# Fitting a minibinder to an SRPBCC domain

A site lined with leucines, isoleucines and aromatic rings offers a binder plenty of oily surface to cover. It also holds polar groups, which give up water when covered and need new partners. How should a binder satisfy both? That is the problem posed by this target, a bacterial ligand-binding SRPBCC domain-containing protein. All the structures and binding outcomes here are computed predictions, with no experimental measurements behind them.

The target sequence: MIIKIKSRLSCPFDCIISNFDIALFNALKPPLVPLKVIRFDGCLKGDEVHLELGFGKTWKSVIVDNSKTDNQWCFIDEGFALPTPLKFWRHIHKVEKLSDSESLILDHIVFKSSSKLLDILIYPLLFIQFKIRTPLYKKFFKTIHA

The starting 68-residue minibinder: QDDDDDDDDDDDDRMIRFWTAYHLAVAAALAALRRRRARARRRGNPSDADDIDSVLEGILELALAAWI

The binder has two helices and a short tail, which lies among the target's F25, W59 and W89. Each candidate is made from the template, meaning the best design so far, and compared with it. Edits carry forward only when a candidate becomes the new template.

## Where the helices meet the target

Does E57→G with A66→L make binding tighter, looser or the same? Looser, by prediction. The candidate cannot be placed reliably on the target, so contacts offer no explanation. In the template, binder A66 sits against target W59 and W89, while binder E57 has no steady partner. Leucine might crowd the rings, or glycine might destabilise the second helix.

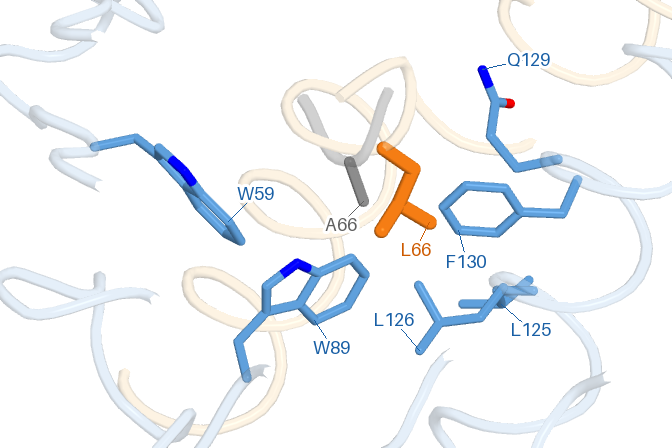
A66→L near target W59, W89 and F130, with the old side chain gray, the new one orange and target residues blue. These views use one predicted model apiece and draw its polar contacts as dashes; the text follows the consensus of the predictions, so the two can differ.

How do D12→S, V55→L and A65→I change binding? They are predicted to leave it about as it is. Before and after, these positions touch target P135, L118 and L53 respectively, so the new side chains seem to do the old jobs.

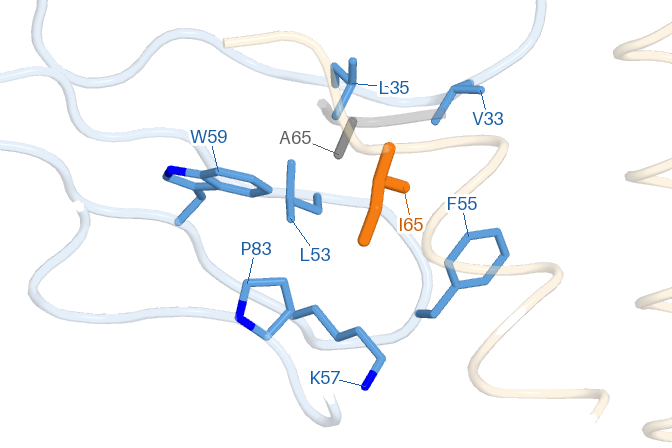
A65→I beside target L53, F55 and W59.

What does H23→N do to complex formation? It is predicted to favor it, and this candidate becomes the template. Like histidine, asparagine rests against target P30 and hydrogen-bonds to target Q129. Nearby, binder W19 gains contact with target K29, and binder Y22 gains a hydrogen bond to the backbone of target L125. The smaller polar side chain may let the first helix settle better.

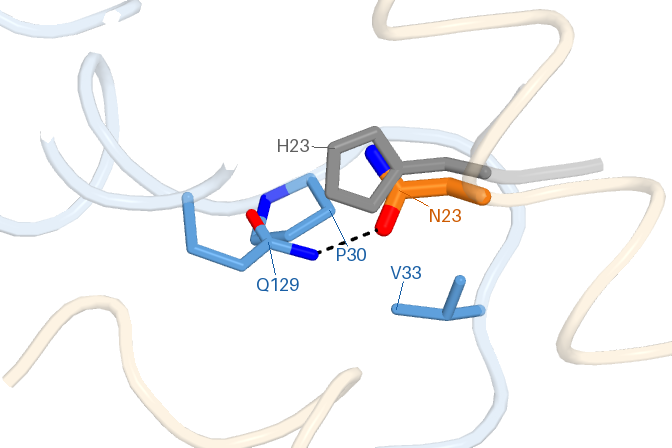
H23→N with target P30, V33 and Q129.

## The tail and its aromatic surroundings

Which binds more strongly, the template or a candidate with D5→P, W67→Q and I68→S? Neither; the predictions look equivalent. Binder position 5 has no steady contact either way. The smaller tail residues give up nonpolar partners, including target L35, L51 and W59, but backbone hydrogen bonds to target R133 and H91 remain and may be what holds the tail.

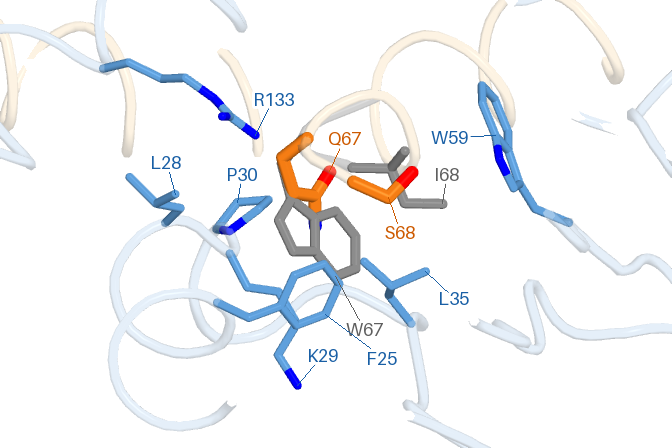
W67→Q and I68→S among target F25, K29, W59 and R133.

What should we expect from just D5→P and W67→Q? Binding is expected to be about unchanged. Glutamine lacks tryptophan's reach to target L35, V37 and L51, yet still lies against target F25, K29 and P30 and keeps the backbone bond to R133.

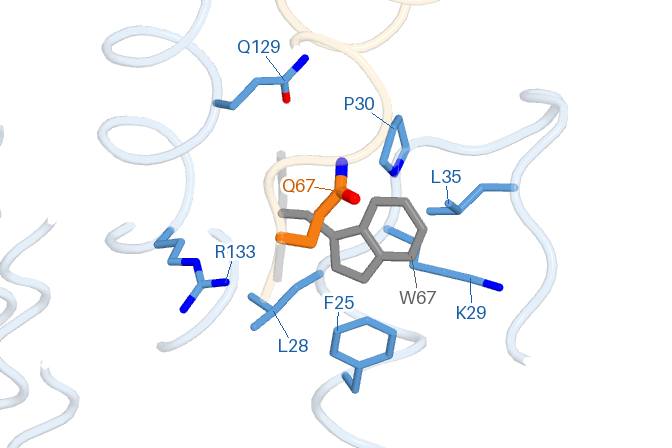
W67→Q near target F25, K29, P30 and R133.

If you ordered A66→V, should you expect a better or worse binder? Worse; predicted binding drops. Alanine only grazes target W59, W89, L126 and F130, whereas valine presses against them. More contact need not mean a better fit: the space may be too tight for a branched side chain, which would also fit the earlier leucine candidate.

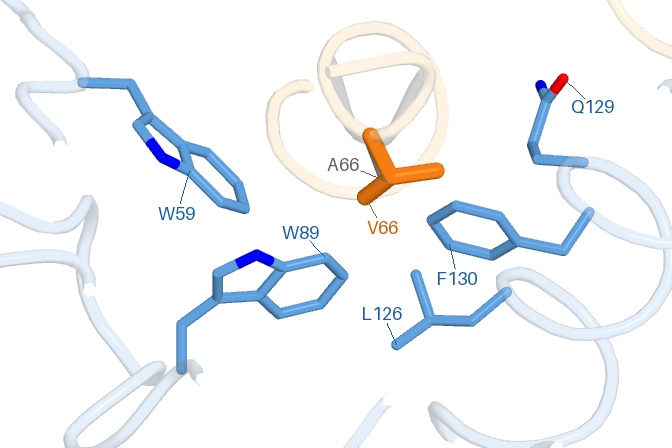
A66→V among target W59, W89, L126 and F130.

## Along the helical faces

Is binding tighter, looser or the same with W19→Y and E61→D? Modelled binding is looser. Tyrosine keeps the hydrogen bond to target Q129 but loses tryptophan's contacts with target K29 and L136. Aspartate keeps the salt bridge to target K57 but no longer lies along it. Both side chains are smaller, and either loss of coverage could be responsible.

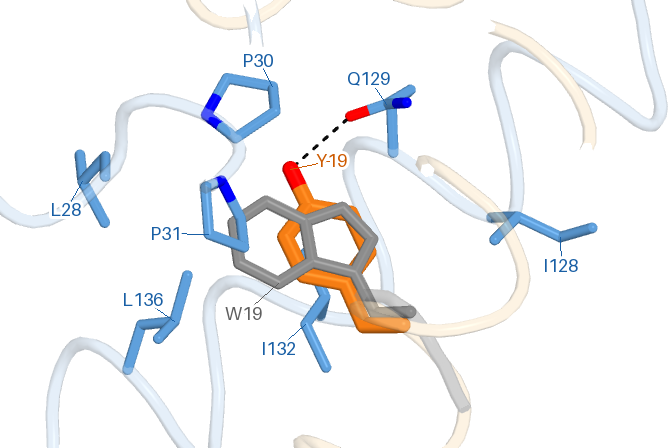
W19→Y beside target P30, Q129, I132 and L136.

What effect do L24→V, I59→N and E61→L have together? They erode predicted binding. Valine hardly reaches target L32, asparagine loses isoleucine's contact with target P85, and leucine cannot form glutamate's salt bridge to target K57. Asparagine also puts a polar amide against the oily target I122. Any of these could contribute.

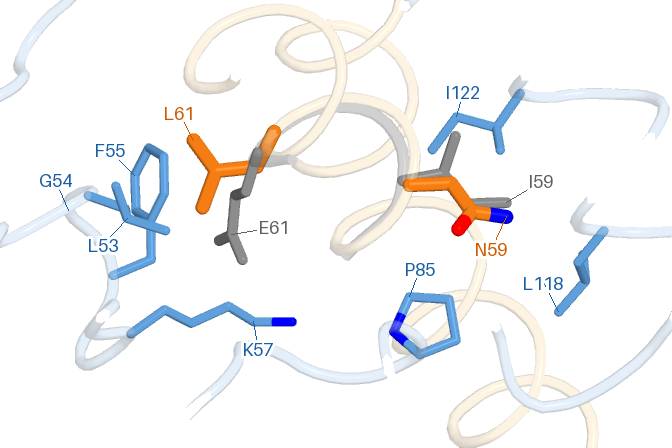
I59→N and E61→L with target K57, P85 and I122.

How does complex formation respond to D12→F and L62→E? It is predicted to be largely unaffected. Phenylalanine extends the contact with target P135 to L136 and K139. Glutamate loses leucine's contacts with target W59, I122 and L126, but hydrogen-bonds to the backbone of target L86. Gains and losses may cancel, or both edits may matter little.

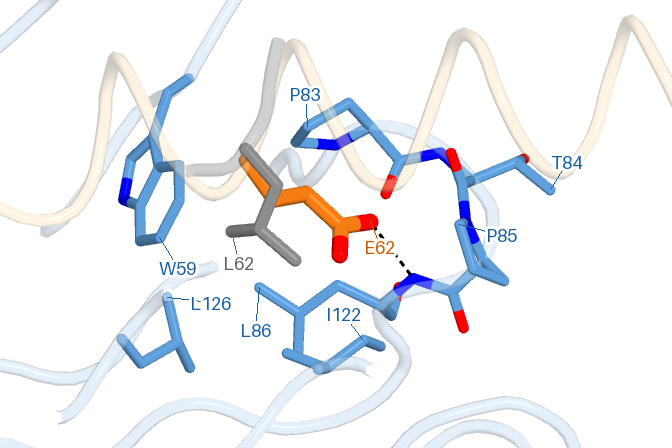
L62→E near target W59, P83, L86 and I122.

How does Y22→M rank against the template? The two look equivalent in predicted strength. Methionine stays against target I128 but loses tyrosine's packing and backbone hydrogen bond with target L125, suggesting that neither is essential.

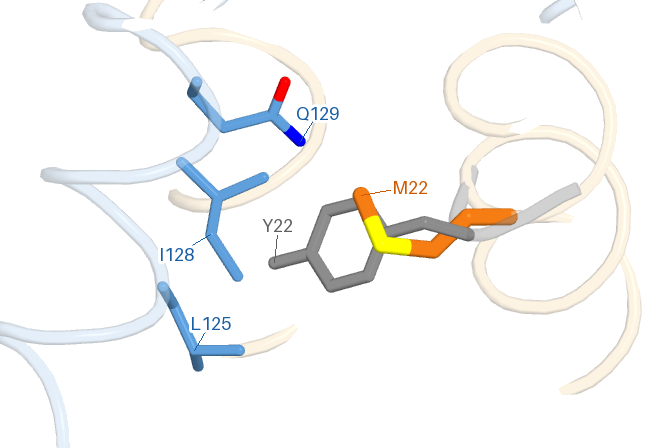
Y22→M with target L125, I128 and Q129.

## The target's strands and proline-rich loop

What is the likely outcome of W67→Q alone? Predicted binding is about unchanged. Contacts with target F25 and K29 survive, as does the backbone bond to R133, while those with target L28, L35, V37 and L51 disappear. For all the surface it covers, the large ring seems to offer little advantage.

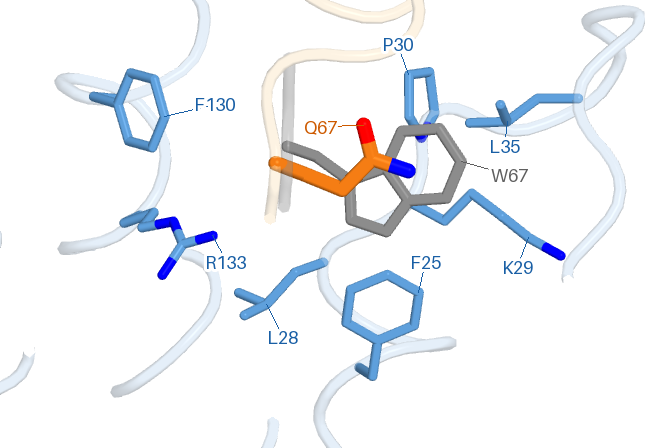
W67→Q among target F25, L28, K29 and R133.

Would a candidate with A65→M and I68→S be a better or worse one to order? Better; predicted binding improves, and both edits enter the template. Alanine touches just target W59, whereas the long, flexible methionine also reaches target L35, L51, E52, L53, K57 and T58. Serine trades isoleucine's nonpolar contacts for a hydrogen bond to target D77, keeping the backbone bond to H91. Serine brought no evident gain in an earlier combination, which hints at methionine, but neither edit is tested alone.

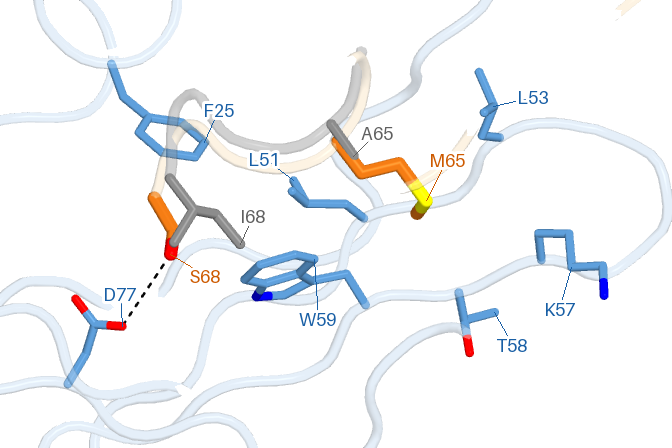
A65→M and I68→S with target L51, L53, W59 and D77.

What is the verdict on N23→P with L24→P: tighter, looser or the same? Far looser, by prediction. The prolines still touch target P30 and L32, but binder positions 23 and 19 both lose their hydrogen bonds to target Q129. Proline also lacks the backbone NH that a helix relies on, so an adjacent pair probably distorts this one.

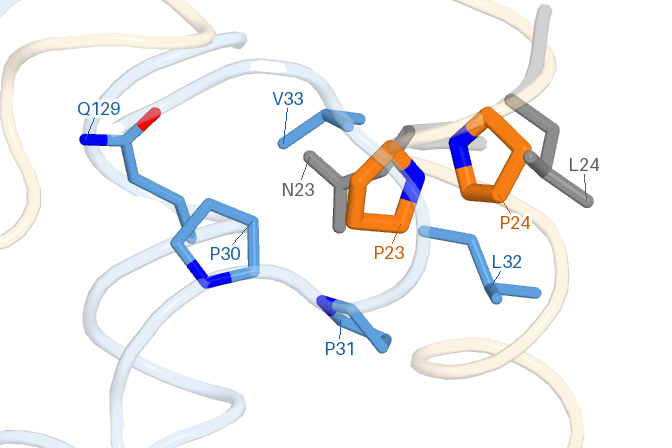
N23→P and L24→P beside target P30, P31, L32 and Q129.

How do N23→Y, E57→F and S68→A alter binding? They sharply erode it in the prediction, and no dependable arrangement of the complex emerges to show why. Tyrosine may be too bulky for asparagine's place by target P30 and Q129, and alanine lacks the hydroxyl that bonds to target D77. Phenylalanine replaces a glutamate that only brushes target K57.

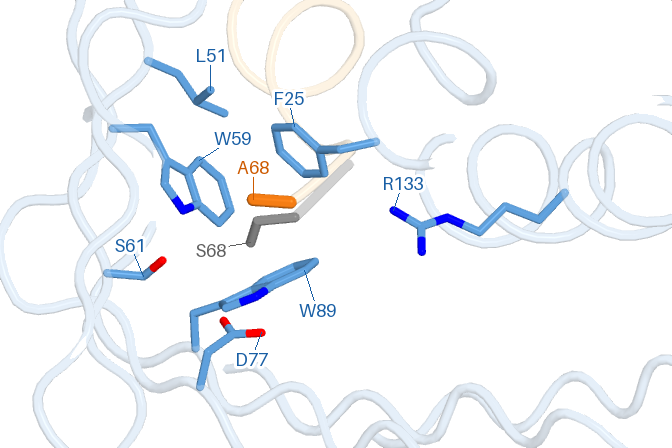
S68→A near target W59, S61 and D77.

## The interface and its edges

Does D5→P alone affect complex formation? It is predicted to make little difference. Neither residue makes a lasting contact with the target from this spot in the binder's acidic opening loop.

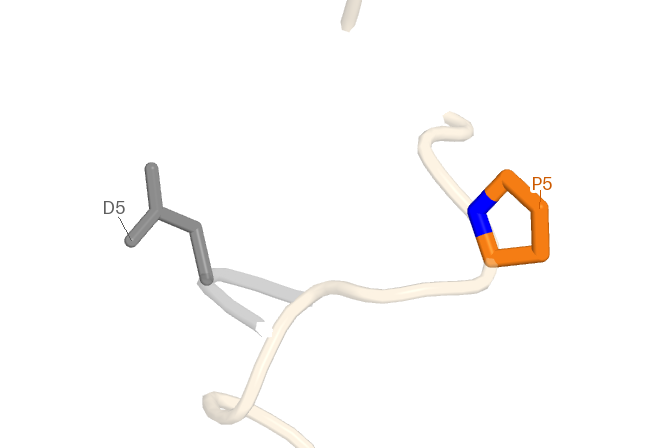
D5→P with the old binder laid onto the new pose and no target residue close enough to draw.

Which is stronger, the template or a candidate with N23→R and I59→Q? The template is predicted to bind more strongly. Arginine keeps the bond to target Q129 and adds one to the backbone of P31, but binder W19 loses target K29 and L136. Glutamine bonds to the backbone of target L118 while giving up isoleucine's contact with P85. The new hydrogen bonds may not repay the lost packing and the cost of shedding water.

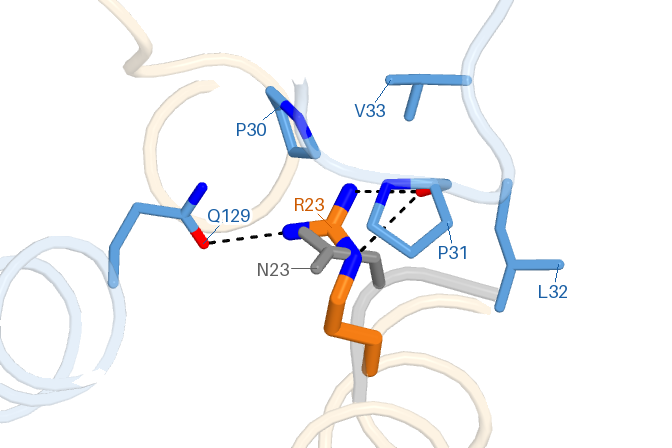
N23→R with target P30, P31 and Q129.

What is expected from D9→E, L30→M and M65→L? Probably diminished binding, according to the prediction. Binder position 9 keeps its salt bridge to target K142, and position 30 still only skims target L53. Leucine at 65 loses methionine's contacts with target L35, E52 and T58, though it gains P83. Its shorter, branched shape is a plausible cause, but the edit is not isolated.

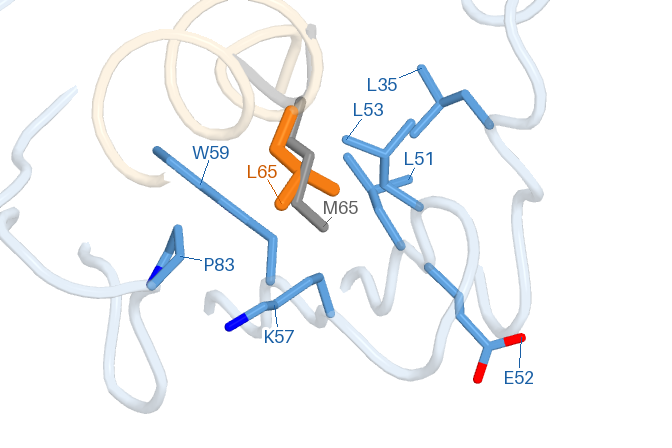
M65→L among target L35, E52, L53 and W59.

Is a candidate with L30→A and I59→V better or worse than the template? Better; computed binding improves, and both edits carry forward. Alanine gives up a marginal contact with target L53. Valine keeps isoleucine's contacts with target P85 and I122 and adds L121. A compact nonpolar residue may seat the second helix more comfortably, though the credit cannot be divided between the edits.

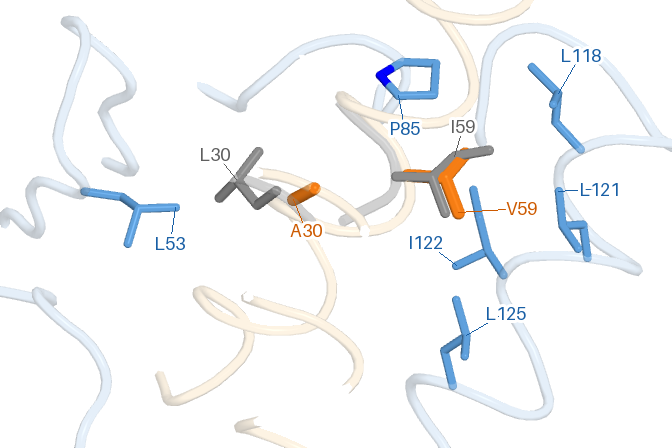
I59→V and L30→A with target L53, P85, L121 and I122.

Do D5→P, T20→Y and W67→Q leave binding tighter, looser or the same? Tighter, by prediction, and all three are kept. Binder position 5 still has no steady partner, and glutamine again covers less of the target while retaining the backbone bond to target R133. Those two edits were neutral on earlier templates, separately and together, which points toward T20→Y. Its ring may cover target P31 better, but threonine touches that proline too, so the contacts do not settle it.

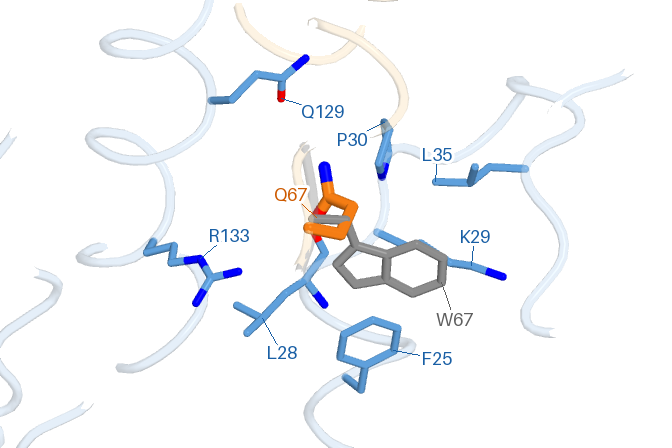
W67→Q beside target F25, K29, P30 and R133.

## The whole interface

That last candidate is the best overall, with a confidently modelled interface and far better predicted binding than the start. It carries D5→P, T20→Y, H23→N, L30→A, I59→V, A65→M, W67→Q and I68→S.

Its sequence: QDDDPDDDDDDDDRMIRFWYAYNLAVAAAAAALRRRRARARRRGNPSDADDIDSVLEGVLELALMAQS

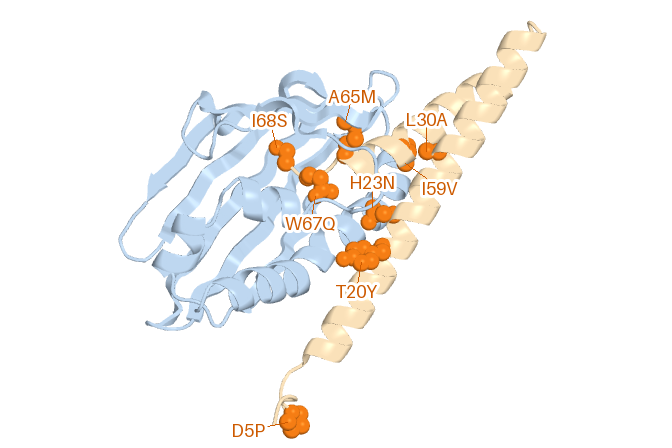
The final complex, with the target pale blue, the binder pale orange and side chains that differ from the start as orange spheres.

On the binder's first helix, the predictions favor a small polar asparagine at 23, bonded to target Q129. Combined edits also suggest keeping tryptophan at 19, between the target's proline-rich loop and its I132 and L136, and placing tyrosine at 20 against target P31.

On the second helix and tail, again judging from combined edits, they favor a compact nonpolar residue at 59, glutamate at 61 for target K57, and flexible methionine at 65 across the target's strands. Serine at 68 supplies a partner for target D77. The tail's backbone bonds to target R133 and H91 persist through every template, while binder positions 22 and 67 can do without aromatic rings.

The predictions argue against enlarging the binder's alanine at 66 and, less directly, against prolines in the middle of the first helix, bulky residues at 23 and polar ones at 59.